The target was the HTH gntR-type domain-containing protein.

Target sequence: MDMSGSATTMANDERLADRAYAGIVGIINGNHLEVGDRLPSEARLAETFGMSRTVIREALVRLAADGITGARRGAGSFVKRRPSERLAEHVPMDGLSATLGSYEVRFVLEAEAARLAAMRRSTEQMDDIDRAMARLRGALLASGPAHAEDMALHRAILQGTANPAFLTAFDHMHEEIDRIMRAGVDISRSRPPEAIAAMLNEHDVIVDAIRAQDADGAALAMRWHLSQGRKRLMP

Starting nanobody, numbered sequentially along the chain: EVQLVESGGGLVQPGRSLTLSCAASGFTFSSNAMGWYRQAPGKQRELVAAIFGKSSAYADSVKGRFTISRDNAKNSIYLQMNSLRPEDTALYYCAANDFSDIGRSYWGQGTQVTVSS

Folding the sequences together gives this model.
Amino acid sequence: MDMSGSATTMANDERLADRAYAGIVGIINGNHLEVGDRLPSEARLAETFGMSRTVIREALVRLAADGITGARRGAGSFVKRRPSERLAEHVPMDGLSATLGSYEVRFVLEAEAARLAAMRRSTEQMDDIDRAMARLRGALLASGPAHAEDMALHRAILQGTANPAFLTAFDHMHEEIDRIMRAGVDISRSRPPEAIAAMLNEHDVIVDAIRAQDADGAALAMRWHLSQGRKRLMP
Amino acid sequence: EVQLVESGGGLVQPGRSLTLSCAASGFTFSSNAMGWYRQAPGKQRELVAAIFGKSSAYADSVKGRFTISRDNAKNSIYLQMNSLRPEDTALYYCAANDFSDIGRSYWGQGTQVTVSS
């Protein structure tokens, strides 16, 4: 019973698109859809969620941008990546789109931060980065949480830019990034030990590039790390 | 259009060496990371080596035996594989990550490496 399709405000449409996003992920996981499987039509999704087709289309655009779905001309949408079911343990349903969408901003922000840190970091800032890396290694090899140590390493790298606006921008995404780091550690520990070793290796390469003052290498290593982190959440 | 073409695979005996090559066209290396992945029968594809500017990463299982290198003038990467073992047997893929289009990856067709006595 939906009497309000034409009465929905712009603000309600934004919240509805977030719920549609999460609802479609729930369909993918709950129905065990595999990569390549077709999603229900836009019309069917609109009916299922009690939402306008415009809201569903906006959610599908966001899902495609995040690499979860794809479209085939005249054939609708299909699954490209399946978000981990463990992700729901760390991300509320209405925050899923914002959390996964934050990766596009992180690719730009943190890769450039790594480049600038390689060029600008002081010896003292390099020591801080080395200590943060050592603490992350210890936390990841232990059985407890490691998200605070992961966050601290990324913040130490941002400090190395000598531009406080980088850290200010990073901190505006604090909740999204914290959720990602919690989920990434949890997922990696549910896998063979090689998964934790891969996370450590990714961070080691960034830190080594910054120490070596290899600006281009640091930026590319950070993008690679962020891409691998995204793939962990959505294998 | 981006194209990646691998070469250099083959059948070799344990302890011997091979060099894999991957020629890229349709982009430049300066905005991309490139690497080698491998997939053995019944296993998931795994990273072997990747190169980022002057820096590189290796899987633990190949450290000290494999070396990735890059020739920017030829738009190519190489994988020198020394002291080969039977467990190195796999289909080896060249891959590129195009960070100008977030999350897009390009893959070659793969080149088979078989290590057996």

All structures and changes in binding were computational predictions, and none was checked by experiment.

## Step 1: Ala57Ile

With Ala57Ile in CDR2, predicted affinity rose. Alanine had rested against target Trp224 alone, whereas isoleucine also reached target Asn201 and Val205. The larger hydrophobic side chain probably covered this helical surface more fully, outweighing the loss of a hydrogen bond from the backbone of binder Tyr58 to Asn201. The variant became the running best.

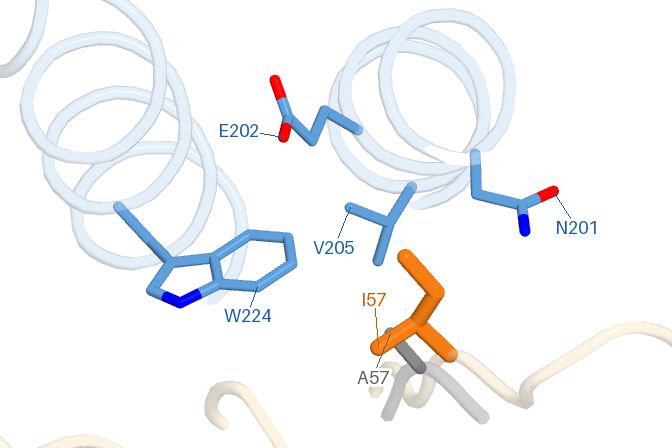
Ala57Ile, with the old side chain in gray, the new one in orange, and target Asn201, Glu202, Val205 and Trp224 in blue. Only one of the repeated predictions is pictured each time, with dashes for its possible hydrogen bonds; the text counts only contacts that most of the models share.

## Step 2: Asn97Asp

Asn97Asp in CDR3 gave a predicted gain and was carried forward. Both side chains only grazed target Trp224, so any benefit was probably indirect. Binder Ala33 settled against Trp224, and binder Asp101 formed a salt bridge with target Arg81. Less favorably, binder Arg104 came near the similarly charged Arg81, and binder Ser55 lost its backbone hydrogen bond to target Asp214.

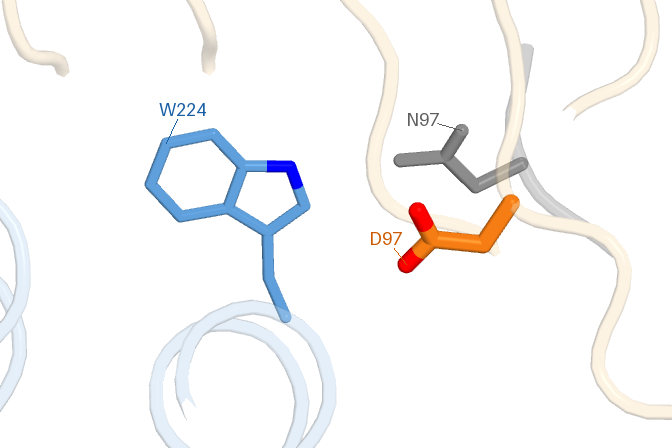
Asn97Asp beside target Trp224.

## Step 3: Lys54Arg

Lys54Arg in CDR2 left predicted affinity essentially unchanged. Either residue lay against target Asp214 and hydrogen-bonded to it through the binder backbone. Arginine added a hydrogen bond to the backbone of target Ala212, apparently of little value, and the running best kept lysine.

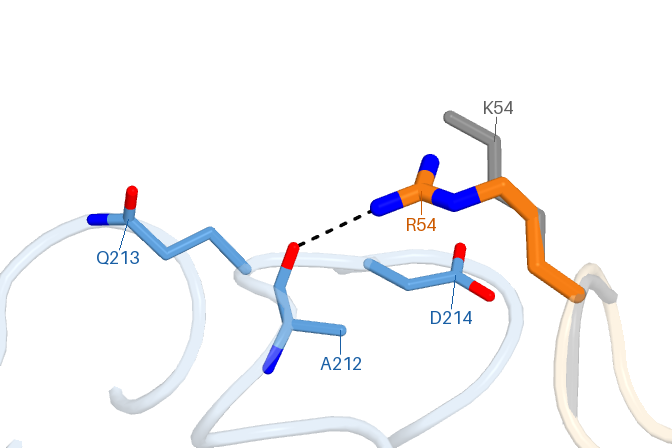
Lys54Arg with target Ala212, Gln213 and Asp214.

## Step 4: Ser55Gly/Ile57Leu

The CDR2 pair Ser55Gly/Ile57Leu came out behind the running best in the prediction and was dropped. Position 55 remained peripheral, while leucine kept the target partners of isoleucine and added Glu202. In CDR3, Asp97 gained a salt bridge to target Lys231, but Asp101 lost its bridge to target Arg81, and Ile102 and Gly103 lost their interactions with target Ser227. Added flexibility or altered branching may have disturbed the fit, although the two mutations were not tested separately.

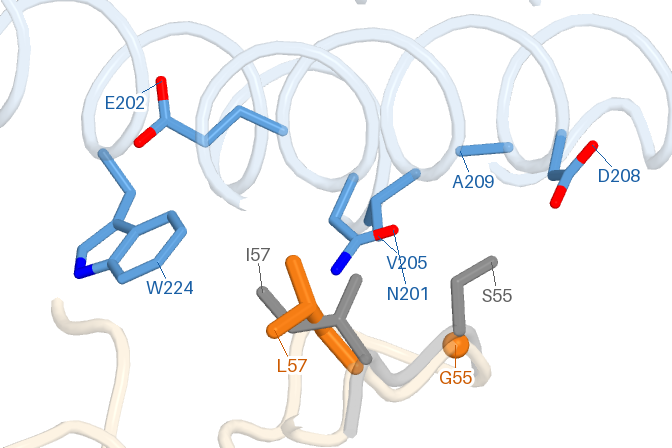
Ser55Gly/Ile57Leu with target Asn201, Glu202, Val205, Asp208, Ala209 and Trp224.

## Step 5: Phe52Ser

Predicted affinity fell with Phe52Ser in CDR2, which was not retained. The phenyl ring had covered target Val205, Leu220, Ala221 and Trp224, of which serine reached only Leu220. The binder shifted, with its Lys54 leaving target Asp214 and its Ile57 exchanging target Asn201 for Leu220 and Ala221. A small polar residue seemed poorly suited to this hydrophobic patch.

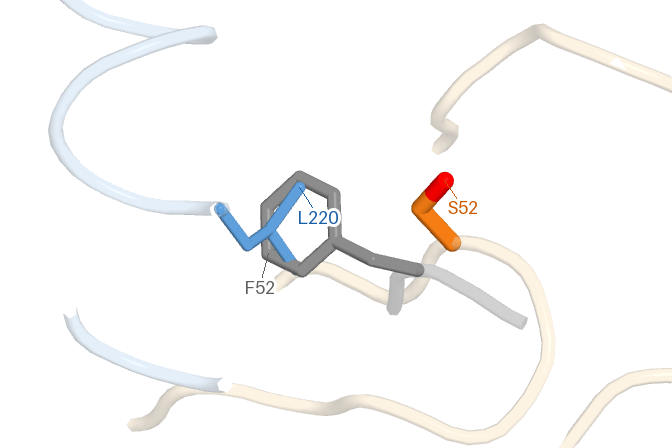
Phe52Ser near target Leu220, with the previous binder superimposed on the new pose.

## Step 6: Phe52Val/Arg104Gly

Phe52Val/Arg104Gly increased predicted affinity and became the running best. Valine, though smaller than phenylalanine, preserved the CDR2 contacts with target Val205, Leu220, Ala221 and Trp224. In CDR3, glycine removed a positive side chain that had pressed against target Arg81, plausibly relieving repulsion. Binder Ser55 closed onto Val205, while binder Leu47 left Trp224 and binder Lys54 lost its backbone hydrogen bond to target Asp214. The gain could not be assigned to either mutation alone.

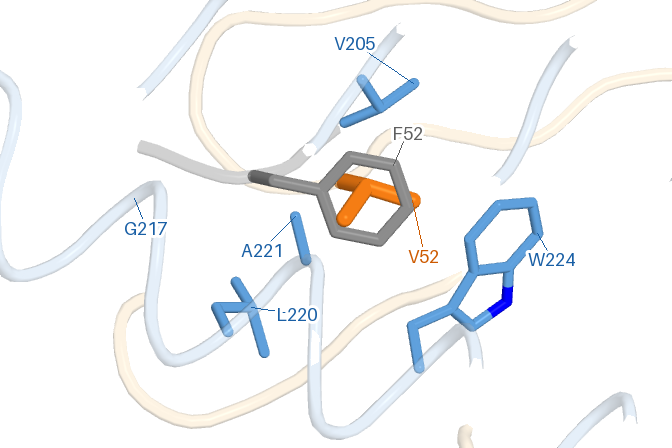
Phe52Val among target Val205, Gly217, Leu220, Ala221 and Trp224.

## Step 7: Asp97Ile/Phe99Tyr

Asp97Ile/Phe99Tyr in CDR3 produced a large predicted loss and was discarded. In the running best, Asp97 had lightly touched target Trp224, Ser227 and Gln228, and Phe99 had lain against target Phe107, Leu220, Arg223 and Trp224. The variant could not be placed reliably on the target, so contacts could not explain the loss or show which mutation caused it.

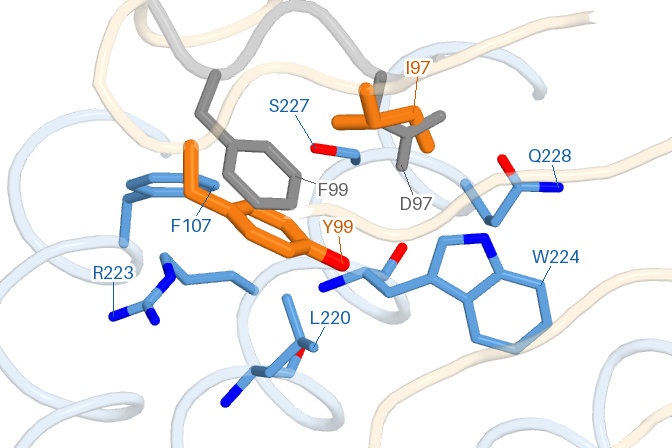
Asp97Ile/Phe99Tyr superimposed on the earlier design's pose, with target Phe107, Leu220, Arg223, Trp224, Ser227 and Gln228.

## Step 8: Ile102Thr

With Ile102Thr in CDR3, predicted affinity fell sharply, and the running best stood. Isoleucine had nestled among target Glu104, Phe107, Ser227 and Arg230, whereas threonine merely brushed target Lys80. Binder Asp101 also lost its salt bridges to target Lys80 and Arg81. New framework contacts, from Tyr37 to target Gln228 and from Leu47 to target Trp224, did not compensate. The nonpolar bulk of isoleucine probably helped anchor the loop.

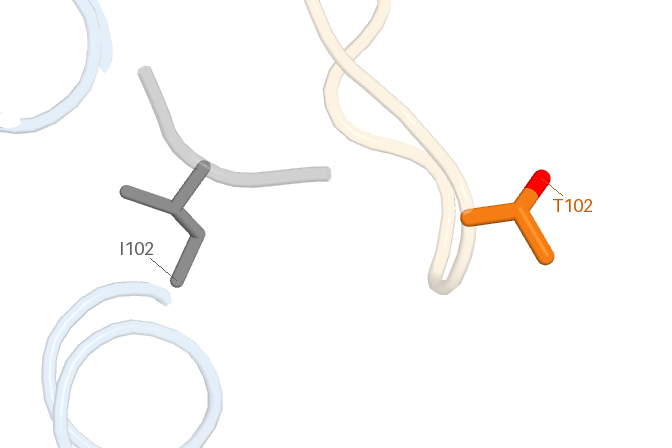
Ile102Thr, with the previous binder superimposed on the new pose and no target residue drawn.

## Step 9: Phe99Asp

Phe99Asp in CDR3 came out about level with the running best in the prediction and was not adopted. Aspartate still touched target Phe107 and gave up the ring's packing against target Leu220 and Trp224, but it formed a salt bridge with target Arg223. The backbone of binder Ile102 also gained a hydrogen bond to target Arg230. These polar interactions may have offset the lost hydrophobic contact.

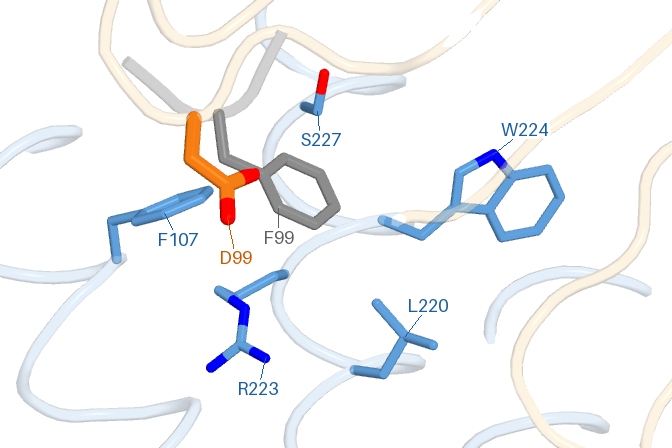
Phe99Asp with target Phe107, Leu220, Arg223, Trp224 and Ser227.

## Step 10: Asp101Gln/Ile102Trp

Predicted affinity decreased with Asp101Gln/Ile102Trp in CDR3, and neither mutation was kept. Neutral glutamine lost the salt bridges to target Lys80 and Arg81 and found no stable partner. Tryptophan retained target Glu104, Phe107 and Arg230 but exchanged Ser227 for Tyr103, and the framework contacts of step 8 reappeared. Lost charge pairing, an oversized ring, or both could have been responsible.

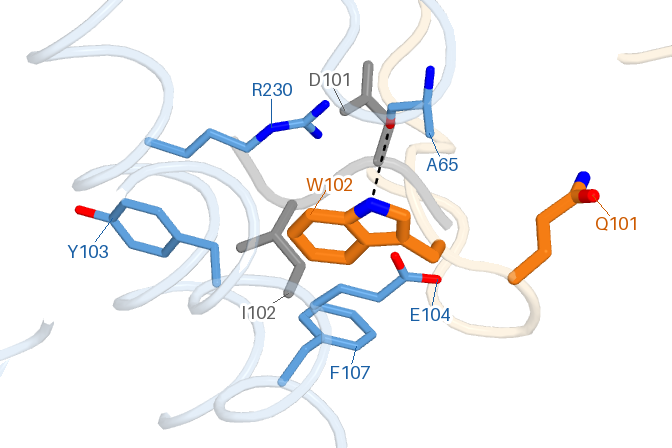
Asp101Gln/Ile102Trp with target Ala65, Tyr103, Glu104, Phe107 and Arg230, the previous binder superimposed on the new pose.

## Step 11: Phe99Arg

Phe99Arg brought a predicted loss and was set aside. Arginine gave up the packing of the phenyl ring and placed a positive charge near target Arg223, while binder Ile102 lost contact with target Ser227. Since aspartate had been tolerated here, the likely problem was that the lost packing was met with repulsion instead of a compensating salt bridge.

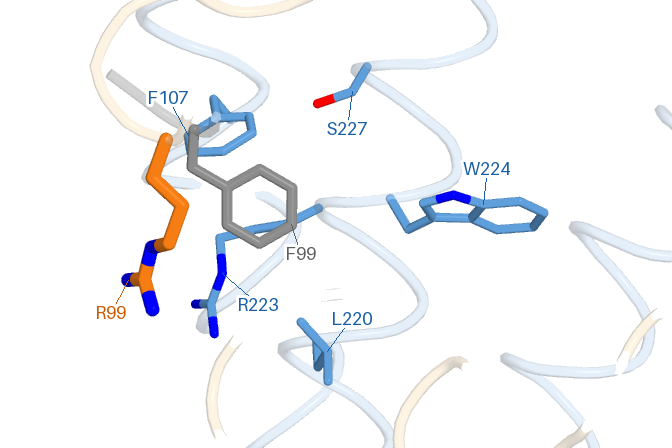
Phe99Arg with target Phe107, Leu220, Arg223, Trp224 and Ser227.

## Step 12: Val52Glu/Ile102Ala

Val52Glu/Ile102Ala came out behind in the prediction, leaving the running best unchanged. Glutamate kept only target Leu220 from the hydrophobic patch and paired with target Arg223. Alanine touched target Asp66 and Arg230 but no longer Glu104, Phe107 or Ser227. The binder moved, its framework Tyr37 engaging target Trp224 and Gln228 as its Ser55 and Ile57 lost packing. Both mutations reduced hydrophobic contact, so either may have contributed.

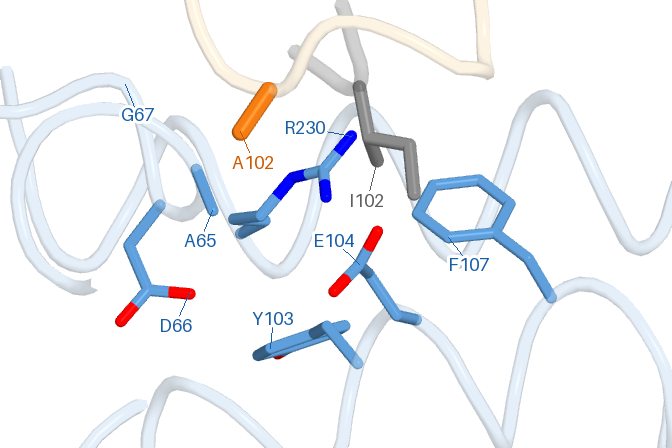
Ile102Ala with target residues including Asp66, Glu104, Phe107 and Arg230.

## Step 13: Asn32Tyr

Asn32Tyr in CDR1 lowered predicted affinity steeply and was rejected. Both residues only skimmed target Leu220, so local contacts did not explain the result. The binder was repositioned, however, separating its Ala33 from target Trp224, its Phe99 from target Phe107 and its Asp101 from target Lys80. The bulky ring may have altered the arrangement of the binder's own loops.

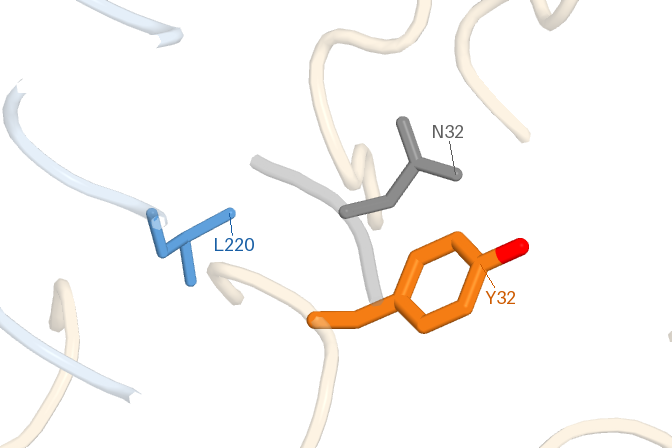
Asn32Tyr beside target Leu220.

## Step 14: Asp97Ser

Asp97Ser in CDR3 made no appreciable difference to predicted affinity, and aspartate was retained. Serine kept a glancing contact with target Trp224 but not with Ser227 or Gln228, and binder Ser105 lost its hydrogen bond to target Lys231. A negative charge at position 97 therefore seemed dispensable in this background, which cautioned against attributing the gain in step 2 to charge alone.

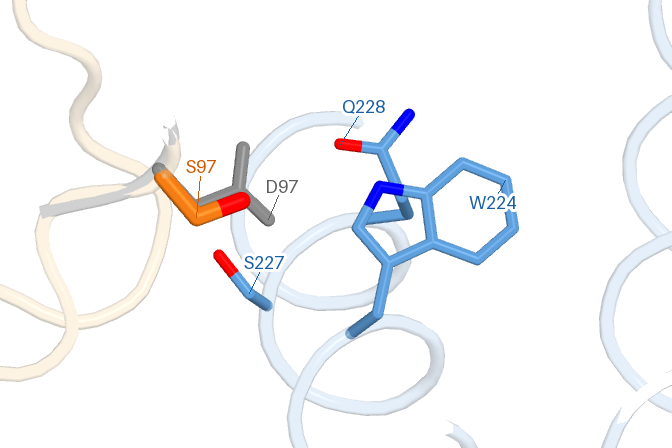
Asp97Ser with target Trp224, Ser227 and Gln228.

## Step 15: Asp97Asn/Gly103Leu

Asp97Asn/Gly103Leu in CDR3 came out far behind in the prediction and was not kept. Both positions had been marginal to the interface. Asparagine now hydrogen-bonded to target Ser227, and leucine lay against target Gly67, Arg81, Arg230, Lys231 and Met234, with a backbone hydrogen bond to Arg81. Meanwhile, binder Asp101 lost its bridge to Arg81, and binder Ile102 left target Glu104 and Ser227. Leucine may have displaced its neighbors, but the variant also reversed step 2, so the cause was not isolated.

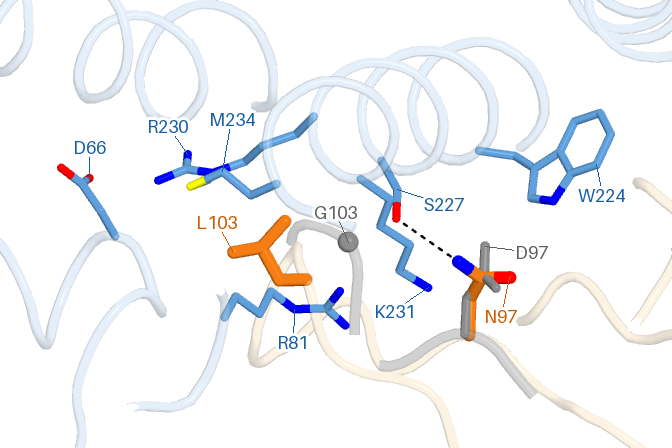
Asp97Asn/Gly103Leu with target residues including Arg81, Ser227, Arg230, Lys231 and Met234.

## Final design and target preferences

The best design overall was that of step 6, carrying Phe52Val/Ala57Ile/Asn97Asp/Arg104Gly. Its predicted affinity was far above that of the starting nanobody, and its interface was modelled with confidence.

Final sequence: EVQLVESGGGLVQPGRSLTLSCAASGFTFSSNAMGWYRQAPGKQRELVAAIVGKSSIYADSVKGRFTISRDNAKNSIYLQMNSLRPEDTALYYCAADDFSDIGGSYWGQGTQVTVSS

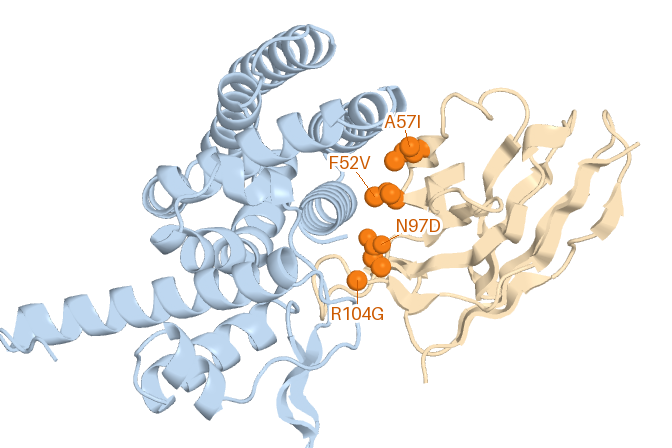
The final complex, with the target in pale blue, the binder in pale orange and the side chains that differ from the start as orange spheres.

The predictions favored hydrophobic coverage of the target helices around Val205, Leu220, Ala221 and Trp224, provided by binder Val52 and Ile57 with support from Ala33 and Ser55. In CDR3, they favored isoleucine at 102 against target Glu104, Phe107, Ser227 and Arg230. An acidic residue at 101, facing target Lys80 and Arg81, and a small neutral one at binder position 104 also appeared suitable, although neither position was changed alone. Position 99 accepted either phenylalanine for packing or aspartate for pairing with target Arg223, and position 97 accepted aspartate or serine.

The predictions disfavored serine at binder position 52, threonine at 102, arginine at 99 and tyrosine at 32. Paired mutations suggested, less firmly, avoiding a charge at 52, a much larger or smaller residue at 102, and hydrophobic bulk at 97 or 103. Overall, they favored binders that kept the hydrophobic patch covered and CDR3 seated, with no positive side chains facing the target's arginines.